The surface this binder covers is an exposed strand edge, with helices alongside it, on a YgjP-like metallopeptidase domain-containing protein from unclassified Ignavibacteria. The binder, a 73-residue miniprotein, pairs its first strand with that edge and lays its sheet against the helices. Every structure here is a prediction, and every statement about binding is inferred from those structures without measurement.

Target: MKVENRDIKYPRIELRTGQLHFILPMNMQYHPIMDKYEYWITEKKNEINKALKHAEKLKLHSRNQEEVKVLINKLIDEYSSEYSIVVNRIVLRKLISKWGSCSSQGSLTFNKMLTYLRDHHFRYVVFHELIHLIERKHTHKYWSLISEKFPDYKEIENELLSYWFLINKKGKR

Starting binder: QEYDEEDLDPDDLVEALFEQEGLDEDDDENLAAIIQRVTVEDGDEERSFDFAYLFREIDGDPYLVGAGYRVAN

Structure prediction before any mutation:
């Protein structure tokens, strides 16, 4: 374990070589930070290992860019009409942290890697981001809307990580 | 509807997460970042992935506000 203090605004915990490295603001102690986050580190490590093993069972789909745009537009037209939502802009680009995002101004961004997802998961990602236009927070109402349309959403979320591993293991970024 | 195709591939995964989540370390308080590297063997080759998680502390409890992953540098 390694601990250092730097002139930074927030604590940073790194685990790169099997050794924890705490990089902390000046005057911050590591024990409360370790106690608070140790569970999350362990749980996420277990999720990652499960997703890696599951990725061996998955197959990549493939679509050209126009098929992706056509499907996104179709789903947005369908869902926005059903839920009375206004979508101002759609962006398709590489994202490193997620499959999609939603801005407060009604812009939806989707990851170009959507092309590799099976249809069910593609539809989920589009719906997931579109619902953020009417539910800003991950409230009980938000998850009720998600689970009503996609009762298997927890399984979809797990498989999305497995797809990400499969795509990036083969160098398909 | 409009489509804007931009490629984003920053060197720092945590910096990329701040941008994607609309967070600013100067304006957003009680943040924490966790970076975890996972190395996977594929035959005789190794491949590393970085995972980053952003948390906000509310009343002493951490809440996940962003997560991301990439092939390691």
């Amino acid at each position: 374990m390694k601990v250092e203090n730097r002139d930074i605004k927030y604590p940073r915990i790194e685990l790169r070589t099997g050794q924890l490295h705490f990089i902390l603001p000046m005057n911050m102690q590591y024990h409360p930070i370790m106690d608070k986050y140790e569970y999350w580190i362990t749980e996420k490590k277990n999720e990652i290992n499960k997703a890696l093993k599951h990725a061996e069972k998955l197959k990549l789909h493939s679509r050209n860019q126009e098929e992706v745009k056509v499907l996104i537009n179709k789903l947005i037209d369908e869902y926005s009409s059903e839920y009375s939502i206004v979508v101002n802009r759609i962006v398709l680009r590489k994202l490193i942290s997620k499959w999609g995002s939603c801005s407060s101004q009604g812009s939806l961004t989707f990851n170009k890697m959507l092309t590799y997802l099976r249809d069910h998961h593609f539809r989920y990602v589009v719906f997931h981001e579109l619902i953020h236009l009417i539910e800003r927070k991950h409230t009980h109402k938000y998850w009720s809307l998600i689970s009503e349309k996609f009762p298997d959403y927890k399984e979809i979320e797990n498989e999305l990580l497995s797809y990400w591993f499969l795509i990036n293991k083969k160098g398909k970024r | 509807q409009e489509y804007d195709e931009e490629d984003l591939d920053p060197d720092d995964l945590v910096e990329a997460l701040f941008e994607q989540e609309g967070l600013d370390e100067d304006d957003d308080e009680n943040l924490a970042a966790i970076i975890q590297r996972v190395t996977v063997e594929d035959g005789d080759e190794e491949r590393s992935f970085d995972f980053a998680y952003l948390f906000r502390e509310i009343d002493g409890d951490p809440y996940l506000v962003g997560a991301g992953y990439r092939v390691a540098n």

Each mutant is compared with the parent, the best design up to that point.

The first mutant changes threonine 39 to isoleucine, phenylalanine 49 to tyrosine and valine 71 to proline, and predicted binding is essentially unchanged. The binder shifts, with Ile39 hydrogen bonding to the target's Leu15 backbone. Tyr49 gives up the target's Trp164 but bonds to the backbone of its Phe165, while Pro71 meets its Asn168 as valine does.

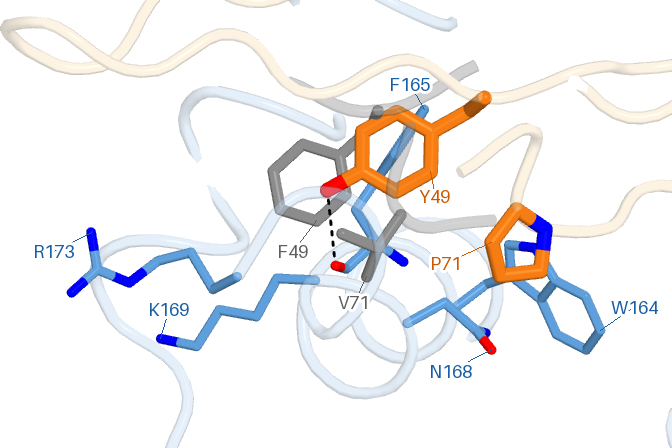
Phenylalanine 49 to tyrosine and valine 71 to proline near target Trp164, Phe165 and Asn168, with old side chains gray, new ones orange and target residues blue. Only one of the repeated predictions is pictured each time, with dashes for its possible hydrogen bonds; the text follows the consensus of the predictions, so the two can differ.

Changing leucine 17 to glycine and glutamate 21 to alanine is predicted to diminish binding. Alanine cannot keep the salt bridge to the target's Lys98, although the binder's Glu19 takes it over. Leu17 only grazes the target, so glycine may instead do harm by loosening the binder's helix.

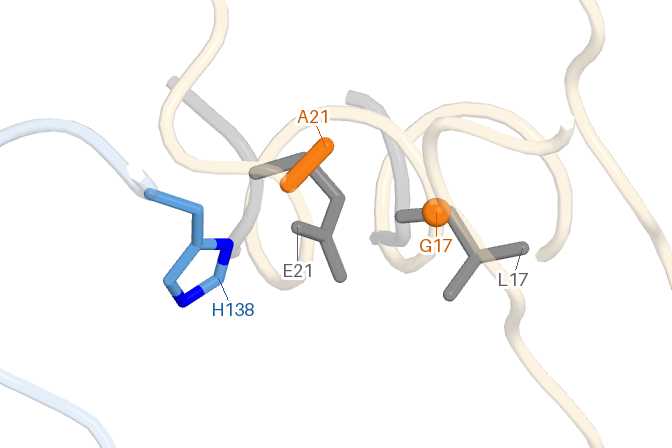
Glutamate 21 to alanine and leucine 17 to glycine near target His138, with the old binder laid onto the new pose.

With valine 14 to glycine and aspartate 26 to glutamate, predicted affinity is much lower. The complex cannot be modelled reliably, so the fate of Asp26's salt bridge to the target's Lys9 is unknown. Glycine in the helix is again a suspect, though unproven.

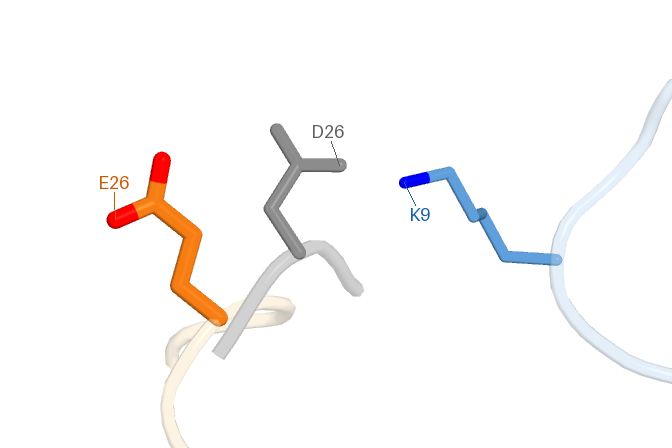
Aspartate 26 to glutamate beside target Lys9, with the mutant laid onto the parent's pose.

Glutamate 6 to aspartate and aspartate 42 to asparagine leave predicted binding about level. The shorter Asp6 drops a salt bridge to the target's Arg93, while Asn42 stays against the target's Lys169 and hydrogen bonds to its backbone. Neither original side chain looks essential.

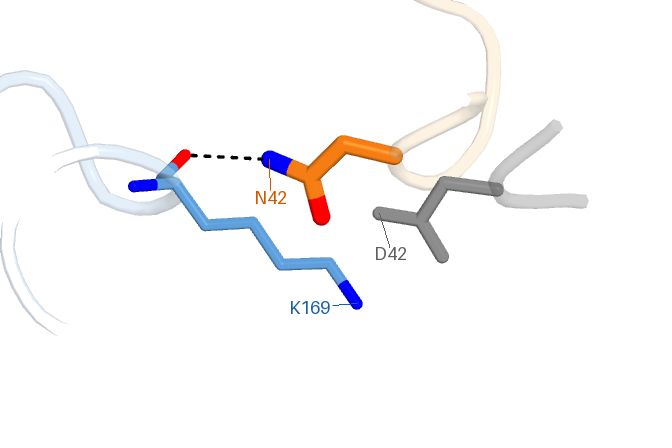
Aspartate 42 to asparagine beside target Lys169.

For arginine 37 to serine, phenylalanine 51 to leucine and phenylalanine 55 to serine, predicted affinity is about the same. Ser37 keeps the backbone pairing with the target's Leu15 and removes a positive charge near its Arg16. Leu51 still fills the hydrophobic patch at the target's Ile48 and Phe165, and Ser55 hydrogen bonds to the target's Tyr37 in place of a ring contact.

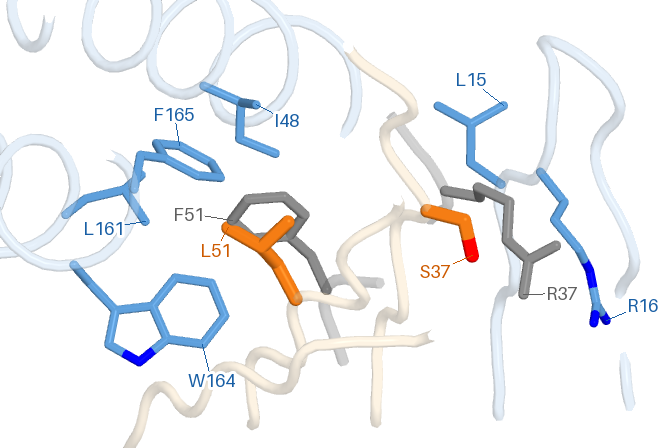
Phenylalanine 51 to leucine and arginine 37 to serine, with target Leu15, Arg16, Ile48, Leu161 and Phe165.

Predicted binding is sharply reduced when aspartate 12 goes to leucine and phenylalanine 51 to tyrosine. The binder moves, and Tyr51 leaves the target's Phe165 for its Lys44. Since leucine is tolerated at 51, I suspect the hydroxyl suits this greasy patch poorly, though Leu12, which has no lasting target contact, could also contribute.

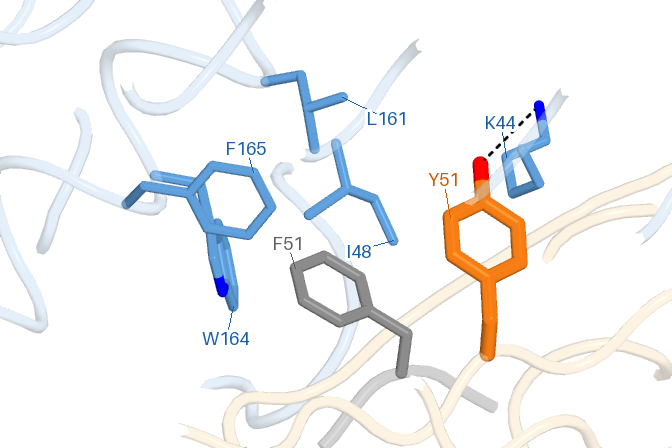
Phenylalanine 51 to tyrosine among target Lys44, Ile48, Leu161 and Phe165.

Alanine 16 to leucine, arginine 37 to alanine and arginine 70 to leucine together give a lower predicted affinity. Ala37 makes the same contacts as the tolerated serine, Leu16 sits clear of the target, and Leu70 reaches the target's Ile96 and Ser97. The binder settles differently, and its first strand loses side-chain contacts with the target's Tyr10, Tyr37 and Ile41, which may explain the cost.

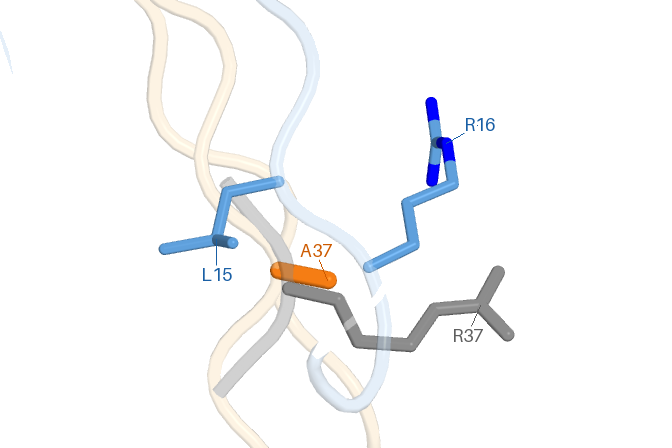
Arginine 37 to alanine beside target Leu15 and Arg16.

Replacing phenylalanine 49 with methionine and arginine 70 with methionine is predicted to diminish binding. Met49 holds the target's Phe165 and reaches Asn168 but loses Trp164, and Met70 loses arginine's faint contact with that same tryptophan. Tyr49 also gives up Trp164 with no net penalty, so the missing ring may matter more.

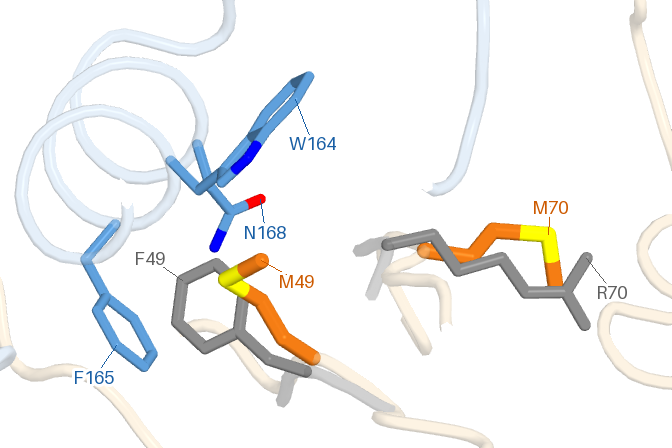
Phenylalanine 49 and arginine 70, each to methionine, near target Trp164, Phe165 and Asn168.

When alanine 33 becomes leucine and glycine 68 becomes leucine, predicted binding is improved. Leu33 preserves the backbone bonds to the target's Pro11 and Ile13 and extends its side-chain contact from Tyr10 to Arg12, plausibly burying more of the strand edge. Leu68 only brushes the target's Ser97, but could steady the binder's own strand. This mutant becomes the parent.

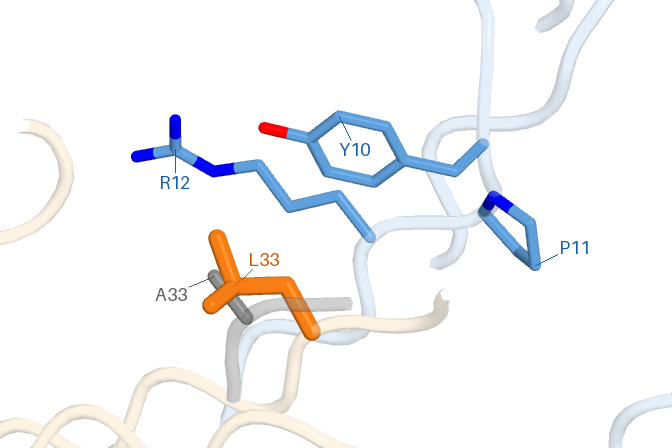
Alanine 33 to leucine against target Tyr10, Pro11 and Arg12.

Leucine 33 to proline with glutamine 36 to phenylalanine makes little difference to predicted binding. Proline has no amide hydrogen, and the backbone pairing at 33 disappears. Phe36 meanwhile spreads across the target's Ile13, Trp40, Ile41, Lys44 and Ile48, perhaps offsetting that loss.

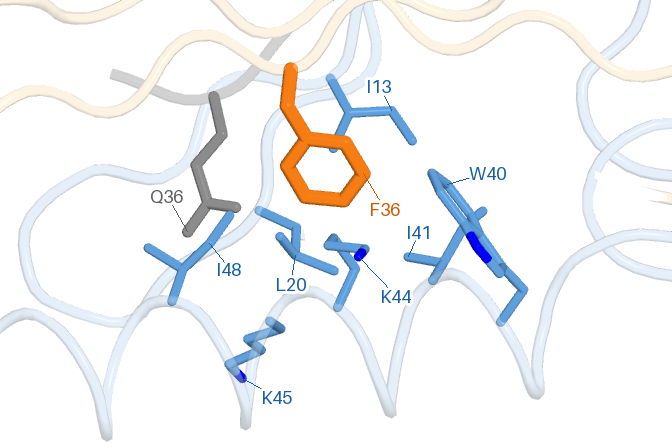
Glutamine 36 to phenylalanine among target Ile13, Trp40, Ile41, Lys44 and Ile48.

Pairing leucine 33 to proline with glutamine 36 to methionine leaves predicted affinity roughly where it is. The same backbone bonds go, and Met36 lies against the target's Ile13 and Lys44. With Pro33 present, ring and flexible chain serve about equally at 36.

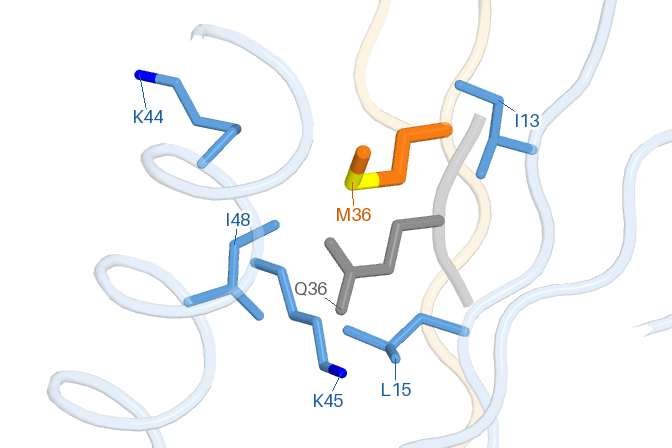
Glutamine 36 to methionine among target Ile13, Leu15, Lys44 and Ile48.

Glutamate 45 to aspartate, leucine 64 to phenylalanine and tyrosine 69 to arginine are together predicted to boost binding. Arg69 lets go of the target's Leu161 but stays on Trp164 and hydrogen bonds to the Ser97 backbone, a good use of a long chain with a polar tip. Phe64 keeps leucine's contact with the target's Trp40, and Asp45 loses a salt bridge to its Arg173. Credit cannot be divided, and all three replacements pass into the new parent.

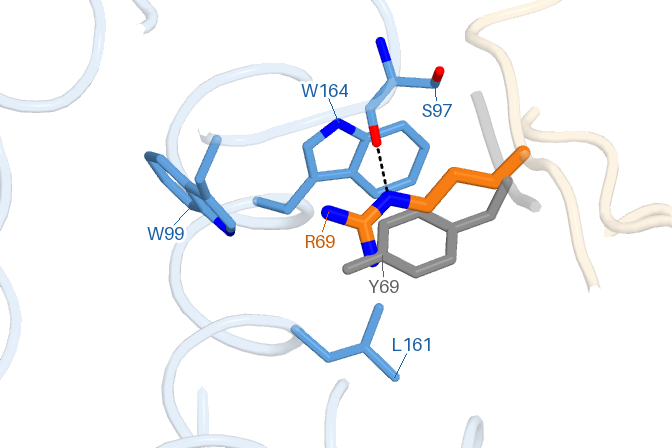
Tyrosine 69 to arginine near target Ser97, Trp99, Leu161 and Trp164.

With glutamine 36 to methionine and valine 71 to proline, predicted affinity is higher. Met36 keeps the target's Leu15 and exchanges Ile48 for Ile41 and Lys44, a largely nonpolar setting that should suit it better than an amide. Pro71 retains valine's contacts with the target's Trp164 and Asn168. Each replacement has appeared in a neutral mutant, so context seems to matter. Both are carried forward.

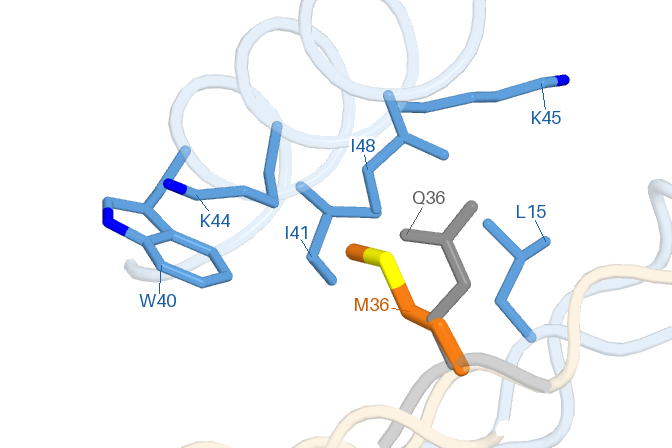
Glutamine 36 to methionine among target Leu15, Trp40, Ile41, Lys44 and Ile48.

Phenylalanine 49 to isoleucine plus tyrosine 53 to leucine reduces predicted binding severely. Ile49 keeps the target's Phe165 and finds Ile48 but abandons Trp164, Asn168 and Lys169, while Leu53 loses the target's Trp40. The binder is displaced, probably because these smaller side chains cannot span what the rings cover.

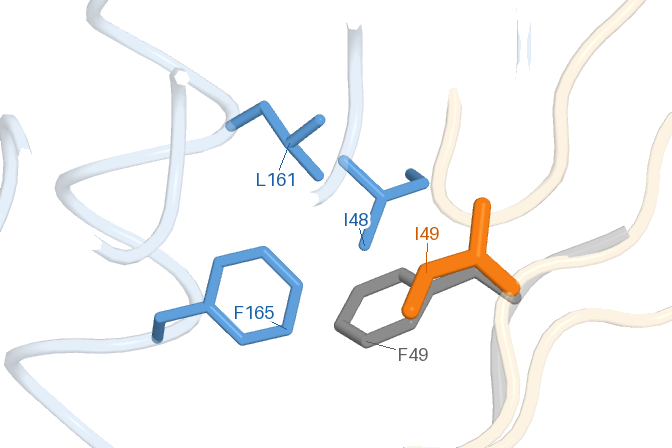
Phenylalanine 49 to isoleucine near target Ile48, Leu161 and Phe165, with the old binder laid onto the new pose.

For aspartate 42 to proline and phenylalanine 55 to tryptophan, predicted affinity is lower. Pro42 loses the target's Lys169, which both aspartate and asparagine reach. Trp55 meets the target's Tyr37 and Trp40 as before, but the binder's Glu57 and Gly60 lose hydrogen bonds to target Tyr37 and Lys36. Either a distorted strand or a crowding ring could be responsible.

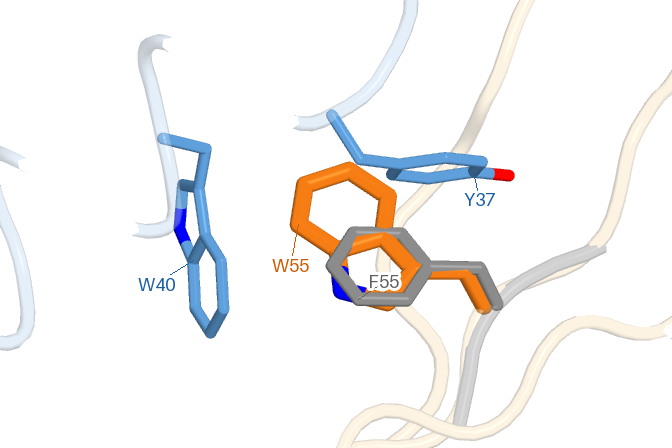
Phenylalanine 55 to tryptophan against target Tyr37 and Trp40.

The best design overall therefore carries Leu33, Met36, Asp45, Phe64, Leu68, Arg69 and Pro71. Its interface is modelled with confidence, now including a salt bridge from Asp45 to the target's Arg173, and its predicted binding is greatly improved over the start.

Final binder: QEYDEEDLDPDDLVEALFEQEGLDEDDDENLALIIMRVTVEDGDDERSFDFAYLFREIDGDPYFVGALRRPAN

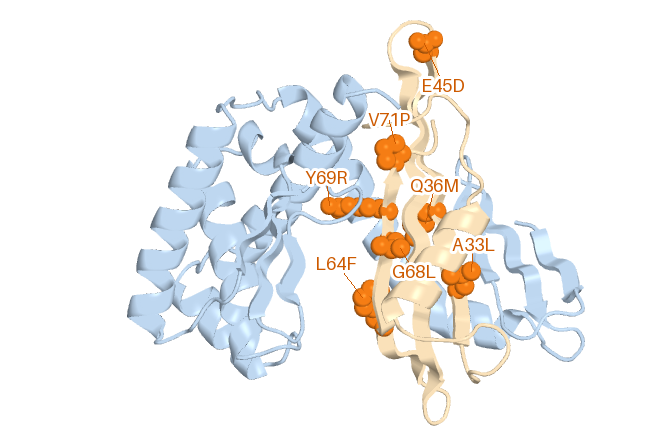
The final complex, with the target pale blue, the binder pale orange and side chains that differ from the start as orange spheres.

The predictions favor a binder whose positions 33, 35 and 37 pair backbone to backbone with the target's Pro11, Ile13 and Leu15, with leucine at 33 covering target Tyr10 and Arg12. Nonpolar side chains at binder positions 34, 36, 38 and 40 suit the helix running from target Tyr37 to Leu52. The binder's second strand does best with a ring at 49 against target Phe165, a hydroxyl-free hydrophobe at 51 against target Ile48 and Phe165, and probably an aromatic at 53 by target Trp40 and Lys44. At the rim, the favored design has Arg69 and Pro71 on the target's Trp164, and acidic side chains facing its Arg12, Lys36 and Arg173.

The things to avoid, all inferred from combined replacements, are glycine in the binder's helix, non-aromatic residues at 49, tyrosine at 51, proline at 42 together with tryptophan at 55, and possibly a hydrophobe in place of Arg70.